# Shaping a minibinder against a bacterial DUF1330 protein

A phenylalanine stands out on the target surface, its aromatic ring beside a proline in a site otherwise rich in polar side chains. The target is a bacterial DUF1330 domain-containing protein, and its designed partner is a helical minibinder of 93 residues. Every structure and effect here is computed from models of the interface, not measured.

Target sequence: MAAYAVAHMRQATMGPQIVEYLHRIDATLEPFGGRFLVHGGDVEVIENDWPGHLIIIEFPDRQHVHGWYNSPAYQAILALRTDNSEADVVFVDGVEHPHKATDVLEQSPDQGSIGR

Starting binder: SPYFEEAQKYFRPKGSSLELMRSPKLKGLVRRYVRAEALYAAGRYAEARRAFLDLIAYAEALLKRRDLSGMERFWVYLQLNTGDIYLEVIRRR

Co-folded model of the target and the binder:
């Protein structure tokens, strides 16, 4: 099941540290099978507000996303981005297909944890 | 990966793990990872494979310590998960 690193990049200062980050990030992604799906595309805001940009990186699964993010290679460049930007970053699993919108109603987040 | 499932039982720090990587308890693991990754990046795959096997053995021994924090255990299990990922990538080369 694919997993995604998703960033709402609200602001970035395009200085030498961001440029260095961009030059180095691909090598950190390669061993983990990460690939950009959305990077640098113009955002067309349809409802409400979305200041800045959207970044989506696809990985084979959640364990590859965590392996990448916490790798020494990525951690060595992380501050180049975080010191020069304001972003919200999340990891999320994709879905298996076929998928129906009502499938989210069958999620049971409390079944395994409450009775323990 | 069983290592990843085990990691999820512990505290998940948000953001940077640089503080964890500087821990005296984890320096040996970080050093092994940096070396193994450099061999991989240089295309020295047989050497990288042996280095990642050494890293995995070292990390498994490290987990036997009673004095690792939950955050330290989380990070070590993630490095074991990373080691498995690298071994699979190397196998395909």
């Amino acid at each position: 099941m694919a997993a995604y690193a998703v960033a709402h990049m609200r602001q970035a200062t395009m200085g030498p540290q961001i440029v260095e980050y961009l030059h180095r990030i691909d090598a950190t992604l390669e061993p983990f099978g990460g690939r950009f799906l959305v990077h640098g595309g113009d955002v067309e805001v349809i409802e409400n507000d979305w200041p800045g940009h959207l970044i989506i990186i696809e990985f084979p699964d959640r364990q590859h996303v965590h392996g990448w993010y916490n790798s020494p290679a990525y951690q060595a460049i992380l501050a180049l981005r975080t010191d020069n930007s304001e972003a919200d970053v999340v990891f999320v699993d994709g879905v298996e297909h076929p998928h129906k919108a009502t499938d989210v109603l069958e999620q049971s987040p409390d079944q395994g944890s409450i009775g323990r | 990966s069983p290592y990843f499932e085990e990691a999820q039982k512990y505290f998940r720090p948000k953001g940077s793990s640089l503080e964890l990587m500087r821990s005296p308890k984890l320096k040996g693991l970080v050093r092994r990872y940096v070396r193994a990754e450099a061999l991989y990046a240089a295309g020295r795959y047989a050497e990288a494979r042996r280095a990642f096997l050494d890293l995995i053995a070292y990390a498994e021994a490290l987990l036997k310590r009673r004095d690792l924090s939950g955050m330290e255990r989380f990070w070590v299990y993630l490095q074991l998960n990373t080691g498995d990922i690298y071994l699979e990538v190397i196998r395909r080369r």

In the starting model, binder helix 1 lies against target R62, Q63 and H66, while helix 2 and the loop before it meet target Q75. Helices 3 and 5 cover the target's E30, P31 and F32 and its stretch from N70 to A73. Each mutant is built on the best design so far and compared with it, and only improvements are carried forward.

## The patches around target F32 and Q75

What does I85->N do in binder helix 5?

Prediction: The mutant is expected to be a weaker binder. Isoleucine rests against target F32 and H64, whereas asparagine hydrogen-bonds to H64 and the backbone of P31. Binder Q79 and N81 also lose their bonds to the target backbone. Polar contacts seem a poor replacement for hydrophobic cover beside these rings.

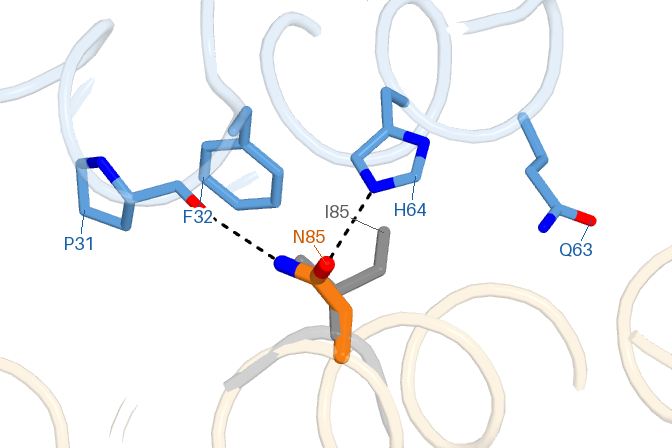
I85->N beside target P31, F32, Q63 and H64, with the old side chain gray, the new one orange and target residues blue. Here and below, any dashes link polar atoms that lie close in one sampled model; the discussion ignores those that don't recur across predictions.

How does M21->L fare in helix 2?

Prediction: It underperforms in silico. Methionine lies across target P72 and Q75, but leucine only grazes Q75, and binder S17 loses its side-chain hydrogen bond to that glutamine. The shorter, branched leucine probably lacks the reach.

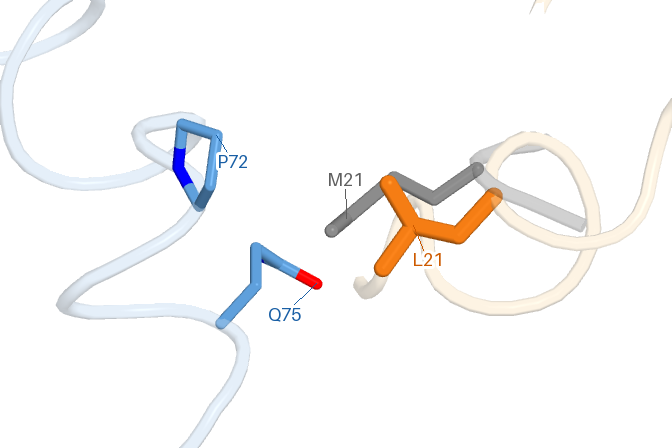
M21->L with target P72 and Q75.

What follows from S17->Q, in the loop before helix 2?

Prediction: Little changes. Glutamine keeps the backbone hydrogen bond to target Q75, bonds to target N70 and leans on both. The side-chain bonds from binder positions 16 and 17 to Q75 disappear, so gains and losses may cancel.

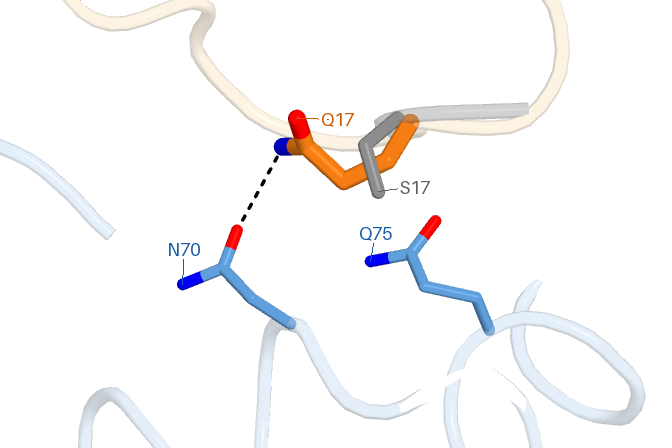
S17->Q with target N70 and Q75.

## Facing target N70 and Q63

What happens with F74->W in helix 5?

Prediction: The predicted effect is positive. Phenylalanine has no lasting contact with the target, while the larger tryptophan ring settles against target N70. Binder S17, L18 and V34 gain contacts with target N70, Q75 and P72, respectively, although binder Q79 loses its bond to the N70 backbone. The extra reach plausibly closes a gap, and W74 is carried forward.

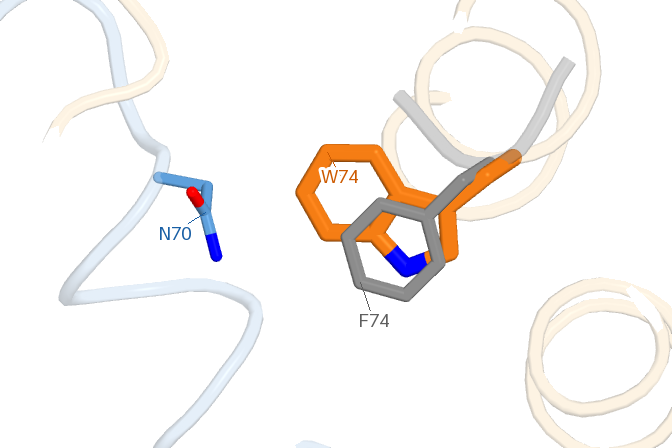
F74->W with target N70.

Does N81->D, further along helix 5, make a difference?

Prediction: The mutant performs about the same in silico. Asparagine hydrogen-bonds to the backbone of target Q63, and aspartate bonds to its side chain instead, apparently an even trade.

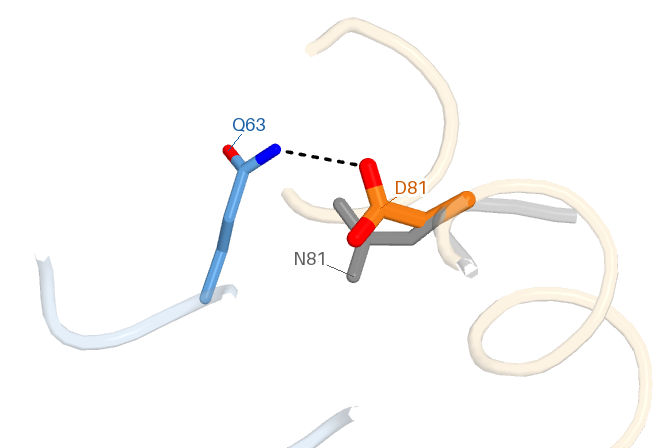
N81->D with target Q63.

What about S1->N at the binder's N-terminus?

Prediction: The predicted effect is neutral. Either residue bonds to target Q63 through its own backbone, which would explain why the side chain matters little.

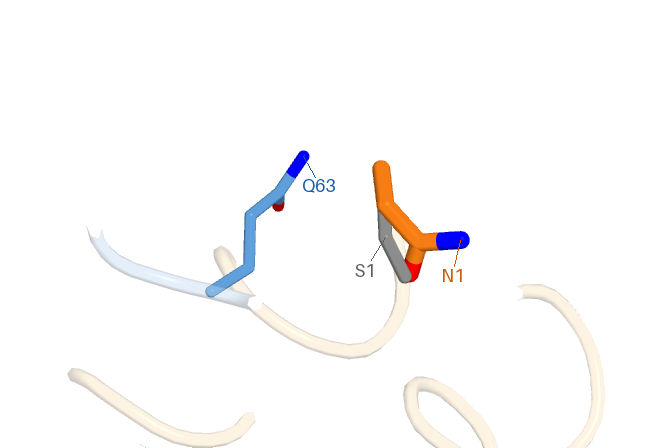
S1->N with target Q63.

How do F4->E in helix 1 and R93->M at the C-terminus fare together?

Prediction: The pair underperforms in silico. Phenylalanine spans target R62, Q63 and H66, but glutamate contacts only Q63. Methionine gives up the salt bridge to target E30, and binder N81 loses its bond to the Q63 backbone. Either mutation could be responsible.

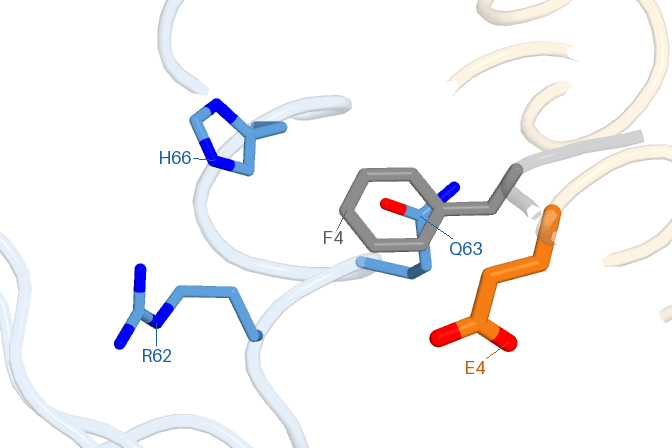
F4->E with target R62, Q63 and H66.

What does F4->T do by itself?

Prediction: A weaker binder is expected. Threonine hardly reaches target Q63 and leaves R62 and H66 behind, while binder L18 no longer rests on target Q75. A small side chain seems unable to replace the broad face of the ring.

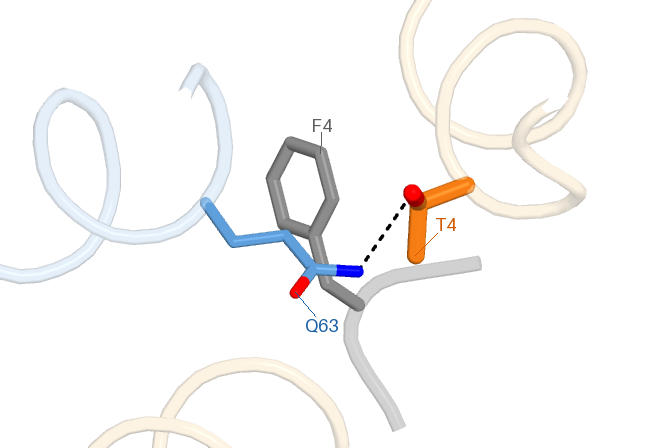
F4->T near target Q63, with the old binder laid onto the new pose.

## Helix 3 and the binder's N-terminal segment

What comes of pairing V34->F in helix 3 with R93->F?

Prediction: Computed performance holds level. Phenylalanine at 34 sits on target P72 as valine does. Around it, binder Y33 and W75 gain contacts with target A73 and P72, while binder E37 loses some. The salt bridge from position 93 to target E30 vanishes, so it is either dispensable or compensated here.

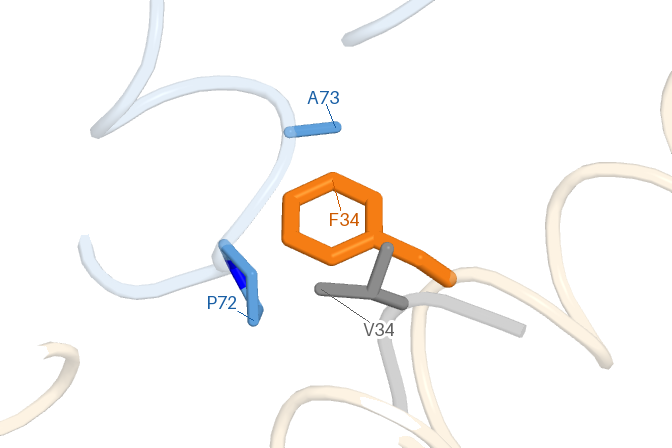
V34->F with target P72 and A73.

How does the design respond to Y3->D in helix 1 and E19->W in helix 2?

Prediction: No real change in binding is expected. Neither position holds a contact with the target before or after, which probably explains why such different chemistry is tolerated.

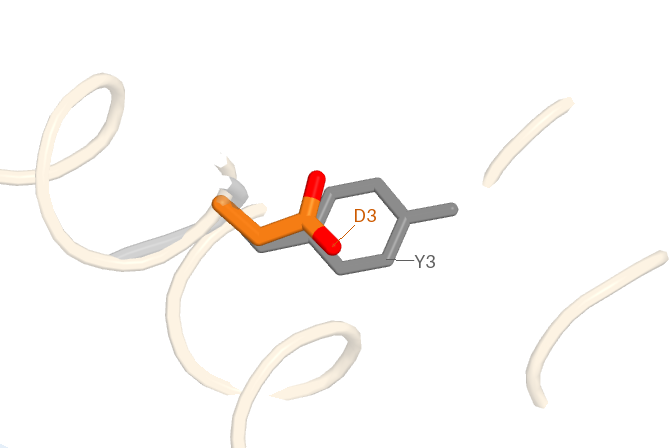
Y3->D, with no target residue near enough to be drawn.

What do the loop mutations G15->L and S17->N do?

Prediction: Their predicted effect is negative. Glycine brushes target Y69, and leucine adds only glancing contact with target Q75, L78 and T82. Asparagine keeps the bonds to target N70 and Q75 and lies against the latter, but binder L18, Y33 and V34 each lose contacts. The loop may need glycine's flexibility, though neither mutation is tested alone.

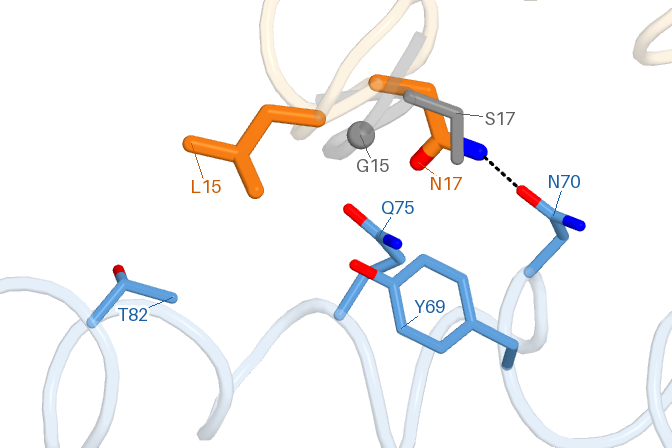
G15->L and S17->N with target Y69, N70, Q75 and T82.

Where does Y40->T in helix 3 leave the design?

Prediction: The mutant is expected to bind more weakly. Tyrosine hydrogen-bonds to target E30 and lies against E30 and P31. Threonine holds neither, and binder E37 stops resting on target A73. Both side chains carry a hydroxyl, so the ring's length and surface are the likely difference.

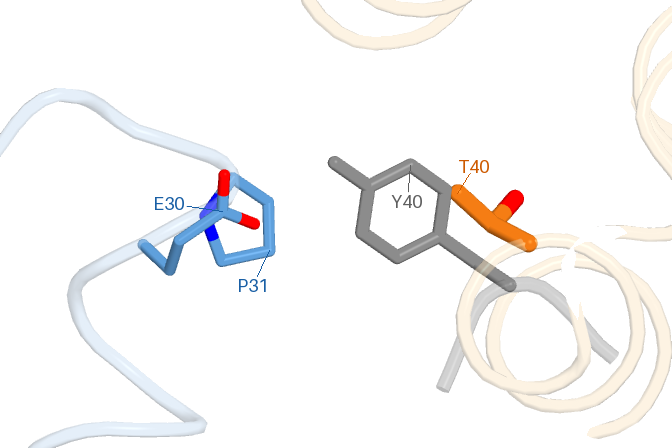
Y40->T with target E30 and P31.

## Helix 5 across target G67

What is the effect of T82->N in binder helix 5?

Prediction: It outperforms the best design so far in silico. Like threonine, asparagine touches target F32, but it also fits against target G67 and hydrogen-bonds to its backbone. Glycine has no side chain to shield that backbone, which likely suits the longer amide. Binder Q79 regains its bond to the target N70 backbone, while binder Y33 and V34 give up some contact. N82 is kept.

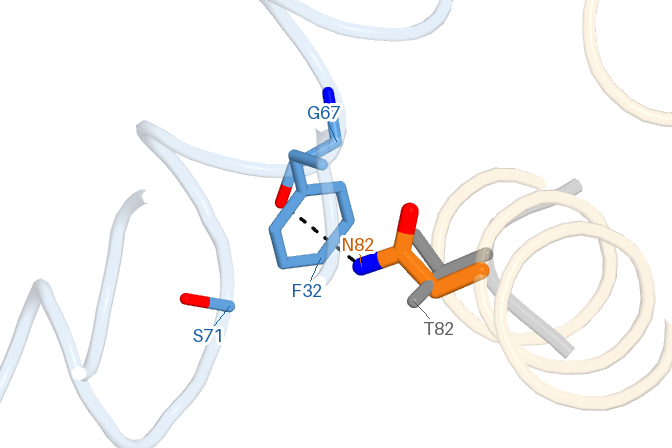
T82->N with target F32, G67 and S71.

What happens when Y33->A in helix 3 joins L78->I in helix 5?

Prediction: This mutant is expected to be a stronger binder. Alanine still touches target P72, and binder V34 returns to that proline. Leucine sits against target H66 and N70, whereas isoleucine only skims them and G67. These contacts do not clearly explain the gain, and neither mutation can be credited alone. Both are carried forward.

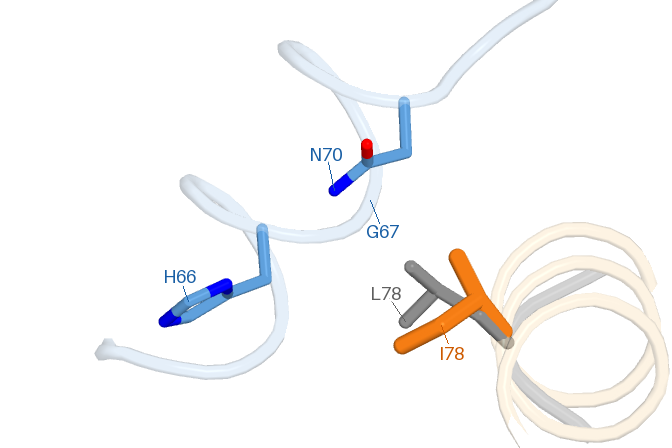
L78->I with target H66, G67 and N70.

## Along the target from R62 to Q75

How does L18->M fare in helix 2?

Prediction: It matches the best design so far in silico. Methionine preserves both the backbone hydrogen bond to target Q75 and the side-chain contact, suggesting that either hydrophobic residue serves.

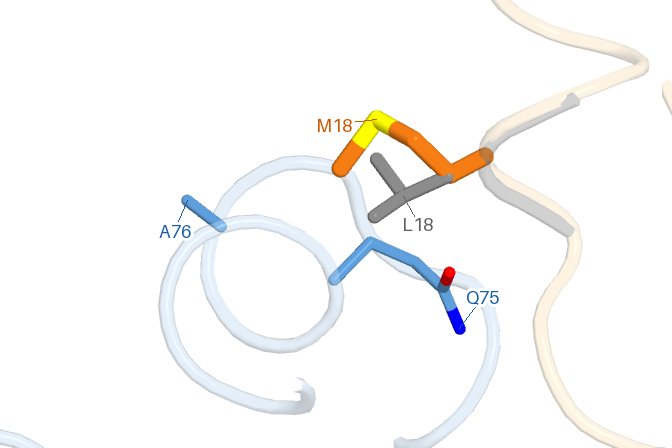
L18->M with target Q75 and A76.

What about F4->Y in helix 1, with F11->Q in the following loop?

Prediction: Expected binding is about the same. Tyrosine covers target R62, Q63 and H66 just as phenylalanine does, consistent with the ring being what counts. Position 11 has no stable target contact in either form.

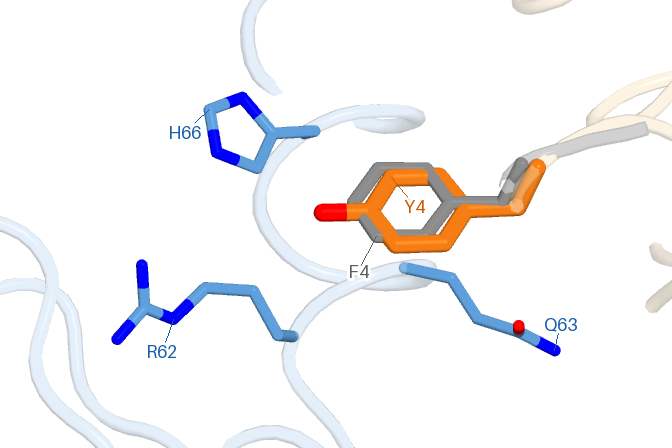
F4->Y with target R62, Q63 and H66.

What results from combining the loop mutation S17->R with N81->D in helix 5?

Prediction: The net predicted effect is neutral. Arginine stretches along target Y69 and Q75, keeping the bond to N70 and the backbone bond to Q75 but losing serine's side-chain bond to Q75. Aspartate touches target Q63 and bonds to its side chain in place of its backbone. Binder S1, S16 and L18 lose hydrogen bonds, perhaps offsetting the added packing.

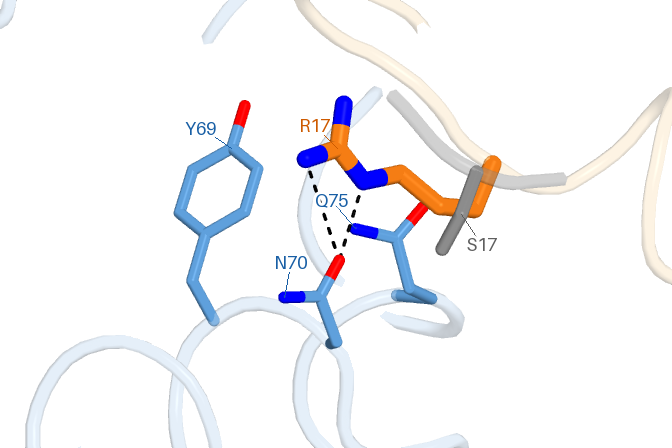
S17->R with target Y69, N70 and Q75.

Does W75->Y in helix 5 shift the outcome?

Prediction: The mutant runs about even in silico. Both rings make only faint contact with target N70 and P72, so there seems little to gain or lose.

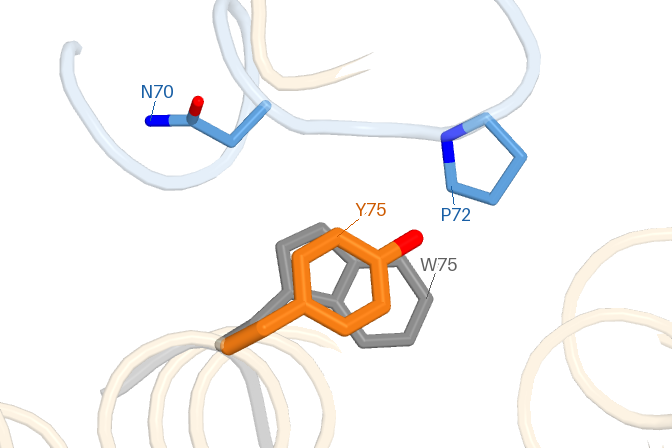
W75->Y with target N70 and P72.

How do S1->N at the N-terminus and F4->W in helix 1 fare together?

Prediction: A binder of similar strength is expected. Tryptophan retains the contacts with target R62, Q63 and H66, so a larger ring appears to fit. Position 1 loses its backbone bond to Q63 and now just grazes it, with no evident net cost.

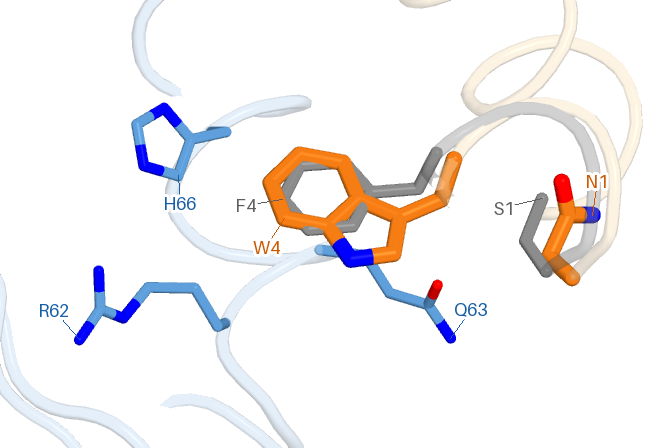
F4->W and S1->N with target R62, Q63 and H66.

## The whole interface

The best design overall carries Y33->A, F74->W, L78->I and T82->N. It far outperforms the start in silico, and its interface is predicted with confidence.

Final binder: SPYFEEAQKYFRPKGSSLELMRSPKLKGLVRRAVRAEALYAAGRYAEARRAFLDLIAYAEALLKRRDLSGMERWWVYIQLNNGDIYLEVIRRR

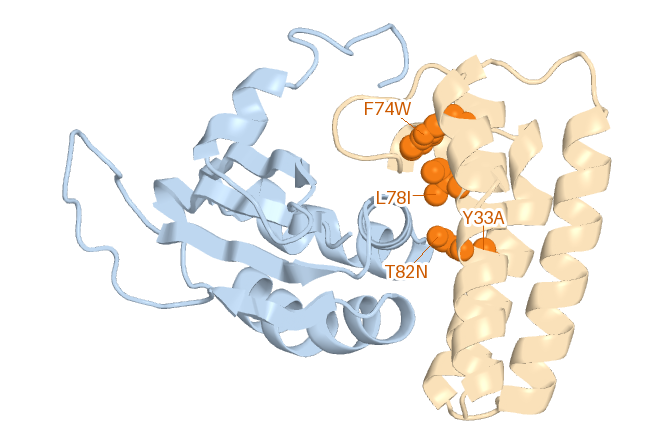
The final complex, with the target pale blue, the binder pale orange and side chains that differ from the start as orange spheres.

The predictions favor aromatic rings laid over this target's polar side chains. Binder position 4 takes phenylalanine, tyrosine or tryptophan against target R62, Q63 and H66. Tyrosine suits position 40 beside target E30 and P31, and tryptophan at 74 reaches target N70. Around target F32, they favor hydrophobic isoleucine at binder position 85 and asparagine at 82, whose amide can bond to the backbone of target G67. Methionine at 21 spans target P72 and Q75, while alanine at 33 and isoleucine at 78 are supported only as a pair.

Binder positions 1, 18, 75 and 81 tolerate the similar residues tried, and 17 accepts glutamine or, alongside D81, arginine. The predictions disfavor trading the rings at 4 and 40 for small polar side chains, putting asparagine at 85, shortening 21 to leucine, and combining leucine at 15 with asparagine at 17.